Side-chain changes in a minibinder against GrpE

The starting design was a 76-residue helical minibinder, modelled with its second and third helices against the protein GrpE from Candidatus Paracaedibacteraceae. All structures and changes in binding described here were predicted, not measured.

Target sequence: MSEKEQDEILETEETTESVEPDLQAELDKMKDQWLRAVAELDNTRRRAQKDREDALKYAVSNFSRDILSVYDSLSKASEMAATVTGISDEMKGFLDGVNLTLSELNNVFGRYGIQIINPENQAFDPNFHQAMFEVPTSDVEPGQVVQVMQVGFTLHDRLLRPALVGVSKKS

Starting binder: LPIISAIISGTPPTPAERRRLRRRARRLETAIFRLLRRIIRRRRRGEGDSEETEELQEELAELRFEFIEVVTELMR

Backbone model:
Amino acid sequence: MSEKEQDEILETEETTESVEPDLQAELDKMKDQWLRAVAELDNTRRRAQKDREDALKYAVSNFSRDILSVYDSLSKASEMAATVTGISDEMKGFLDGVNLTLSELNNVFGRYGIQIINPENQAFDPNFHQAMFEVPTSDVEPGQVVQVMQVGFTLHDRLLRPALVGVSKKS
Amino acid sequence: LPIISAIISGTPPTPAERRRLRRRARRLETAIFRLLRRIIRRRRRGEGDSEETEELQEELAELRFEFIEVVTELMR
Repeated sequence: MSEKEQDEILETEETTESVEPDLQAELDKMKDQWLRAVAELDNTRRRAQKDREDALKYAVSNFSRDILSVYDSLSKASEMAATVTGISDEMKGFLDGVNLTLSELNNVFGRYGIQIINPENQAFDPNFHQAMFEVPTSDVEPGQVVQVMQVGFTLHDRLLRPALVGVSKKS
Repeated sequence: LPIISAIISGTPPTPAERRRLRRRARRLETAIFRLLRRIIRRRRRGEGDSEETEELQEELAELRFEFIEVVTELMR
């Protein structure tokens, strides 16, 4: 068998392949579609993983907002306890228990990524603070927080509630 | 906090009660302004640790708590 007969056989197979140019173009098109589908699946998987991680990170958001009123009440009790004088040992023990409870609640908040916003004597920041009123004064720079009316909180990088503040302004 | 508990467990404020709460909030705001200006001025004069300044701060704390109660009820 000469090289010419092998070349014809190879050409016949290539001619068979050439006779089917629509099949090769169709195979290339299907390969492109498959590669795009694989890329879309991978993008979907990455997004789904990110969404799950975010859902776990922020799962406590609604509960955390609801518990803040308990914090406010406990914080009020603790602040009032600091002004009491001439009390019995039993009452002192009770007030110490209130302060310990507030300390424990702060520790729990820290473990869950809940952080306090208490911007006393800081510049007003509308991303984290809400001005309830403006105080005309020349004794501090304008736009400073002169009174925190209610503390704010974040959960990780999200605002649970702003700090409610009084802000200085030019008299 | 019995007054706040009774209001919260009962019904939202009526329109007449809302008007009274708004007036009370404005009076509290005015009183808070006066105290804050006095406290700020005393701190700048180096009198921030005086007994008189502590008395002003205690009065401010009472007004602050009442103001937050009134505003909270208005938001119901």

The binder's second helix lay along the target's strand residues Phe133 to Pro136, Val146 and Gln147, and reached the loop at Asp139. Its third helix covered target Met132 and Met149 and formed salt bridges with Lys76 and Glu79 on a target helix.

(1) Binder Phe65, in the third helix, lay against target Lys76 and Glu79 and was changed to Glu. With this change, predicted binding weakened sharply. The variant could not be placed reliably on the target. Losing the ring's packing and putting a negative charge beside Glu79 may both have contributed.

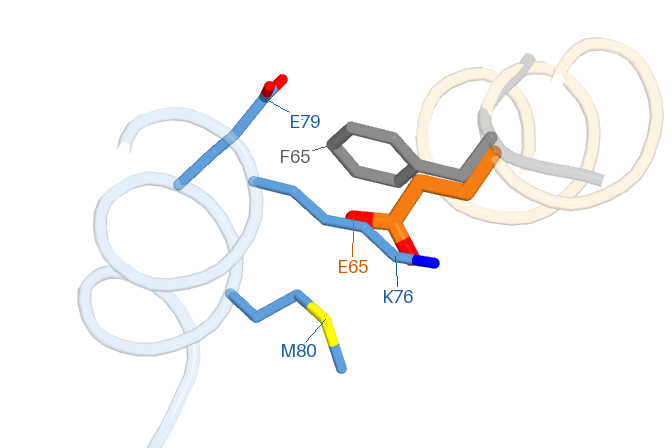
Phe65 to Glu, overlaid on the earlier pose near target Lys76, Glu79 and Met80, with the old side chain gray, the new one orange and target residues blue. Each close-up shows one of several predicted models, with close polar atoms joined by dashes; the text counts only contacts that most of the models share.

(2) Binder Arg44, in the second helix, rested on target Asp139 and was changed to Tyr. So edited, the binder was predicted to bind much less strongly, and no dependable pose emerged. A broad, rigid ring may fit poorly beside this acidic loop, where a flexible polar chain can adjust.

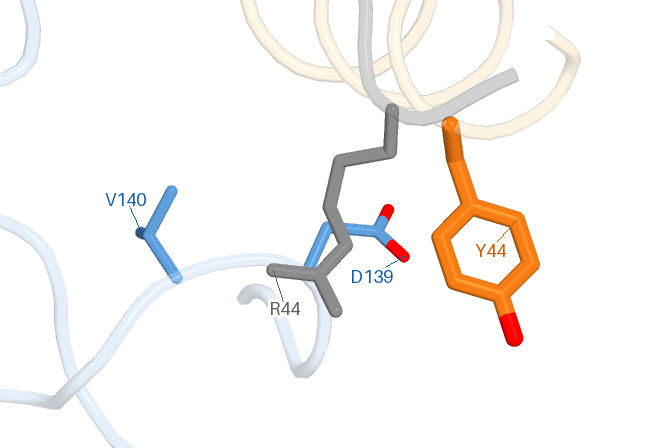
Arg44 to Tyr, overlaid on the earlier pose near target Asp139 and Val140.

(3) Binder Leu1, in the N-terminal loop, only grazed target Ser73 and was changed to Glu. This left an equally good binder in the predictions. Glu1 made no lasting contact, suggesting that the position lay outside the working interface. The starting design remained the current lead.

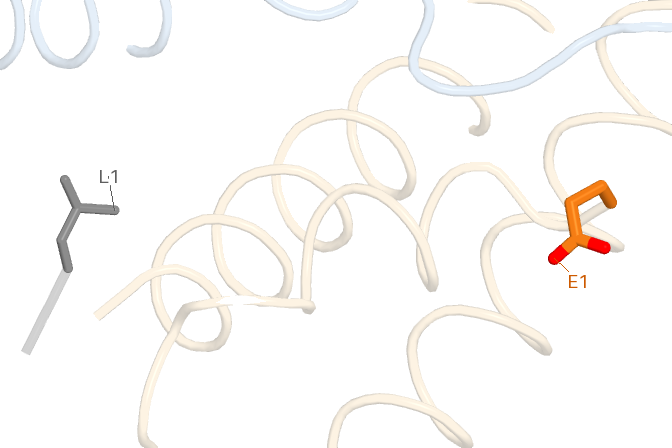
Leu1 to Glu, with the earlier binder overlaid on the new pose and no target residue near enough to draw.

(4) Binder Leu36, in the second helix, touched target Phe133 and Gln147 and was changed to Ile. The binder was now predicted to bind more readily, and this variant became the current lead. Ile36 kept both contacts and added Val135 and Val146. Branching closer to the backbone probably fitted the side chain better against these hydrophobic strand residues.

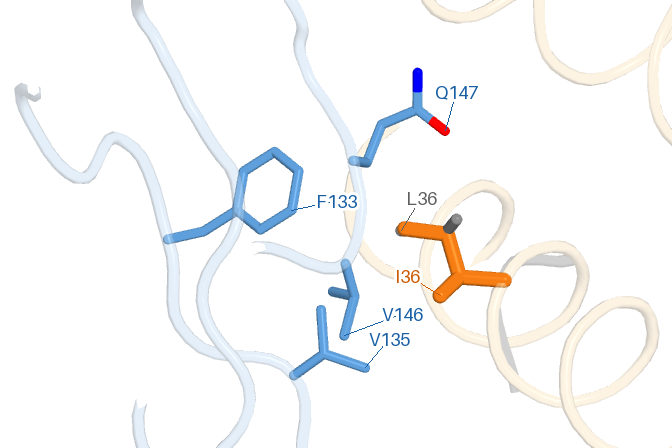
Leu36 to Ile beside target Phe133, Val135, Val146 and Gln147.

(5) Binder Ile40, one turn further along, contacted target Asp139, Val140 and Val146 and was changed to Leu. In the modelled complex, the variant bound more favorably than the current lead and replaced it. Leu40 kept both valines and exchanged Asp139 for Thr137, while binder Phe67 lost contact with target Phe133. Moving a nonpolar group away from a charge may have helped, although the contacts did not establish this.

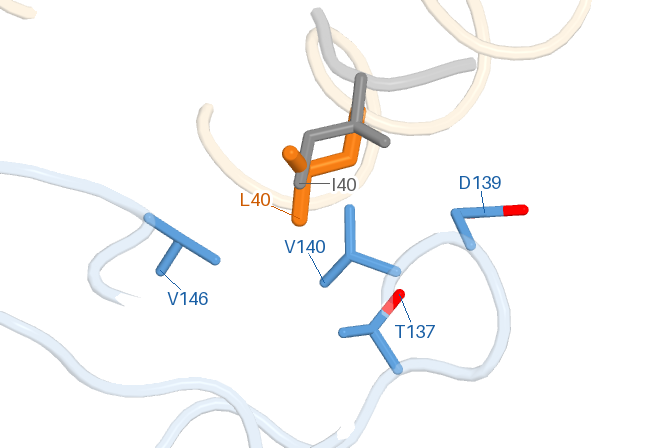
Ile40 to Leu beside target Thr137, Asp139, Val140 and Val146.

(6) Binder Phe33, in the second helix, spanned target Phe133, Glu134, Val135 and Pro136 and was changed to Ile. Once this change was introduced, predicted binding improved greatly, and it was carried forward with Ile36 and Leu40. Ile33 touched only Phe133 and Val135, and binder Ile68 lost contact with target Met132. The shrinking contacts did not explain the gain; possibly the compact side chain let the helix settle better against the strand.

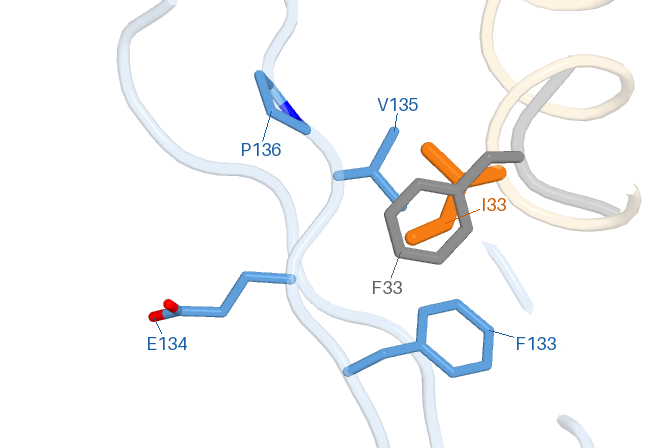
Phe33 to Ile beside target Phe133, Glu134, Val135 and Pro136.

(7) Binder Glu29, in the second helix, leaned on target Phe133 and was changed to Gln. The edited binder was expected to bind about as strongly, and the change was not kept. Gln29 made the same contact, which probably depended on the side chain's shape more than its charge.

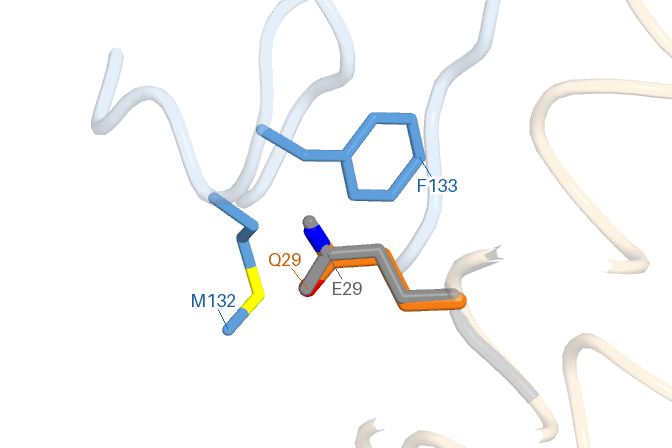
Glu29 to Gln near target Met132 and Phe133.

(8) Binder Ile32, in the second helix, also touched target Phe133 and was changed to Trp. The change left a far weaker binder by prediction. Trp32 additionally reached Gln147 and Met149, and binder Arg41 and Phe65 gained packing against target Asp139 and Met80, respectively. However, three third-helix contacts disappeared: binder Leu60 with target Gln147, Ile68 with Met149, and Val71 with Met132. The large indole probably pushed that helix out of position.

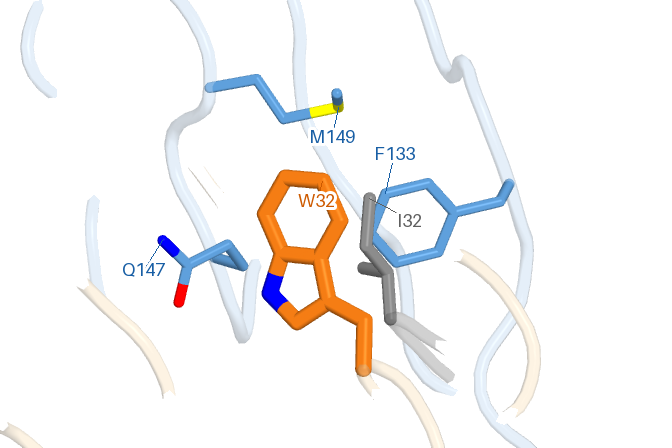
Ile32 to Trp beside target Phe133, Gln147 and Met149.

(9) The same Ile32, against target Phe133, was changed to Val. The binder was predicted to bind about as before, and the current lead stood. Val32 touched Phe133 and Met149, and binder Ile68 regained target Met132. The site apparently accepted either compact aliphatic residue.

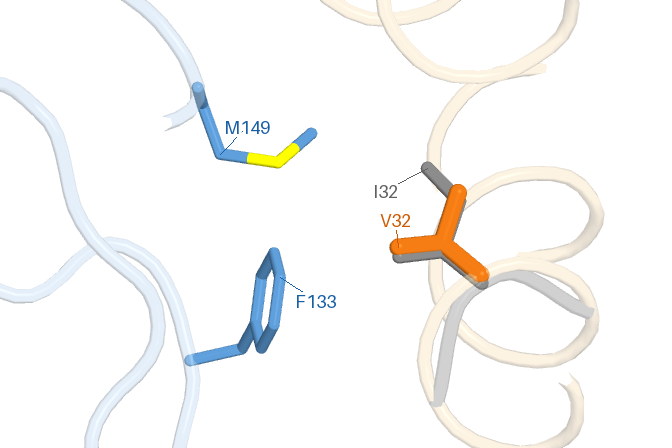
Ile32 to Val beside target Phe133 and Met149.

(10) In the current lead, binder Arg44 packed and formed a salt bridge with target Asp139, and hydrogen-bonded to the Ser138 backbone. It was changed to Gln. The modelled variant bound about as favorably and was not adopted. Gln44 merely brushed Asp139, so these polar contacts appeared dispensable, perhaps because binder Arg41 also paired with Asp139. The earlier Tyr result therefore more likely reflected the ring than the lost charge.

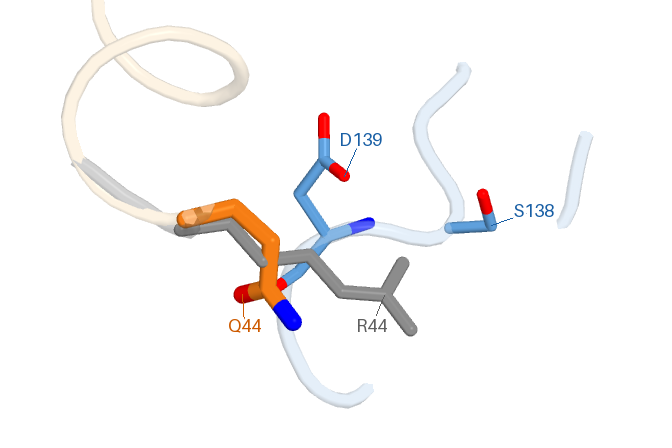
Arg44 to Gln near target Ser138 and Asp139.

(11) Binder Glu58, in the third helix, had marginal contact with target Thr83 and was changed to Arg. With this change, predicted binding stayed about the same, and Glu58 was retained. Arg58 did rest on Thr83, but a contact with a neutral residue at the interface edge presumably added little.

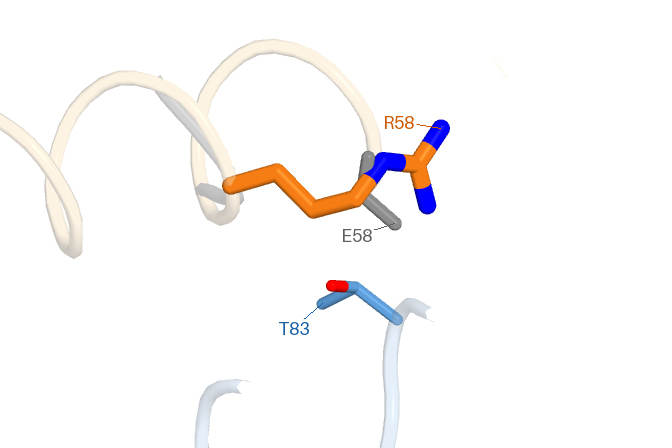
Glu58 to Arg near target Thr83.

(12) Binder Ile36, touching target Phe133, Val135, Val146 and Gln147, was changed to Val. This binder was predicted to bind about as strongly, and Ile36 stayed. Val36 lost Phe133 but kept the rest. Val and Ile both branch at the beta carbon and both reached the target's two valines, which plausibly accounted for the advantage over Leu.

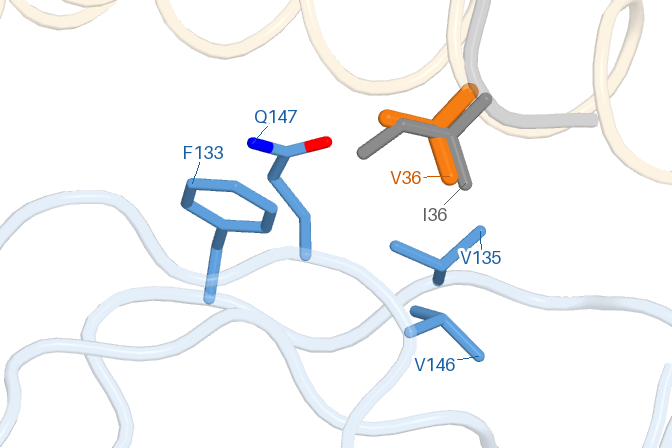
Ile36 to Val beside target Phe133, Val135, Val146 and Gln147.

(13) Binder Arg64, in the third helix, formed a salt bridge with target Glu79, lay against Met149 and hydrogen-bonded to its backbone. It was changed to Thr. This left a much weaker predicted binder, with no trustworthy pose, and the change was discarded. Short, neutral Thr presumably could not link the target's helix and strand as Arg had.

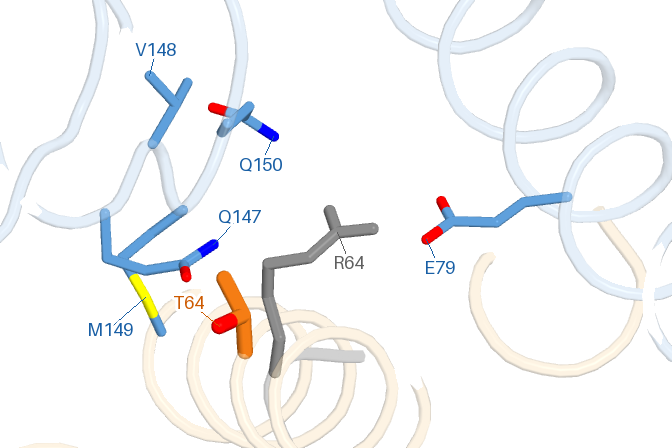
Arg64 to Thr, overlaid on the earlier pose near target Glu79 and Gln147 to Gln150.

(14) Binder Phe67, in the third helix, sat against target Met132, Met149 and, once again in the current lead, Phe133. It was changed to Tyr. Binding was predicted to be much as before, and Phe67 was kept. Tyr67 preserved all three contacts, suggesting that the ring did the packing and the hydroxyl was simply tolerated.

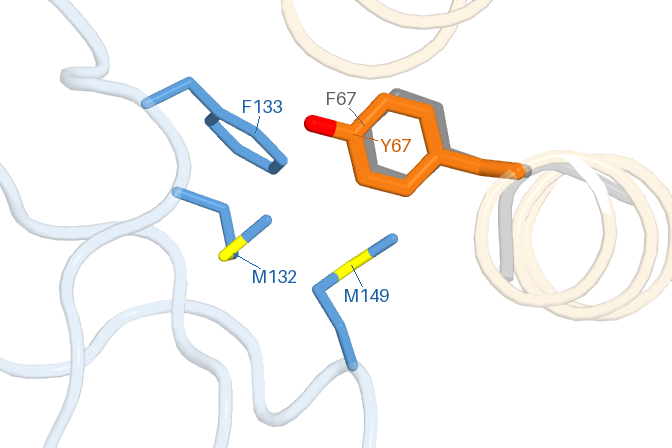
Phe67 to Tyr beside target Met132, Phe133 and Met149.

(15) Binder Leu40, against target Thr137, Val140 and Val146, was changed back to Ile. In the model, the variant bound about as favorably as the current lead, which was retained. Ile40 traded Thr137 for Asp139, and binder Arg44 lost its hydrogen bond to target Ser138. Leu's earlier advantage was thus uncertain, or depended on position 33, which had since changed.

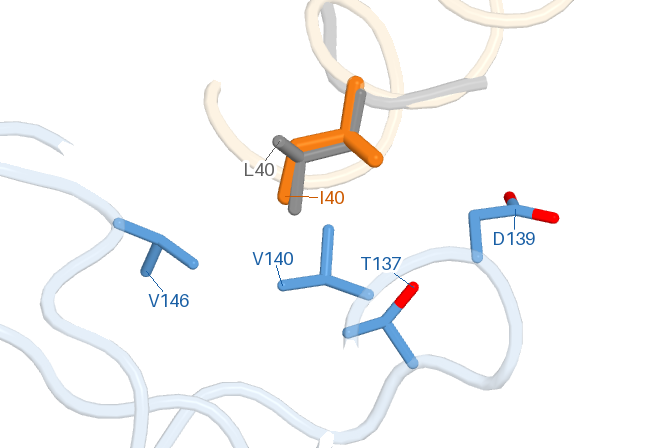
Leu40 to Ile beside target Thr137, Asp139, Val140 and Val146.

The best design carried Phe33 to Ile, Leu36 to Ile and Ile40 to Leu. It had a confidently modelled interface and was predicted to bind far better than the starting design.

Final binder: LPIISAIISGTPPTPAERRRLRRRARRLETAIIRLIRRILRRRRRGEGDSEETEELQEELAELRFEFIEVVTELMR

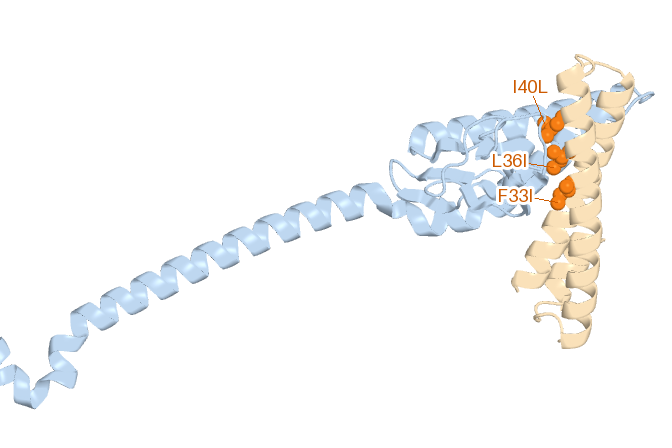
The whole final complex, with the target pale blue, the binder pale orange and side chains that differ from the start as orange spheres.

Overall, the predictions favored compact aliphatic residues along the binder's second helix, facing target Phe133, Val135, Val140 and Val146: Ile at 33, Ile or Val at 32 and 36, and Leu or Ile at 40. On the third helix, they favored keeping Arg64 between target Glu79 and Met149, and Phe65 against Lys76 and Glu79, while either Phe or Tyr served at 67. Binder positions 1, 29 and 58 tolerated a change of charge, as did 44 with Gln. The predictions disfavored the aromatic residues tried at 32, 33 and 44, Thr at 64 and Glu at 65, and they did not reliably reward additional contacts.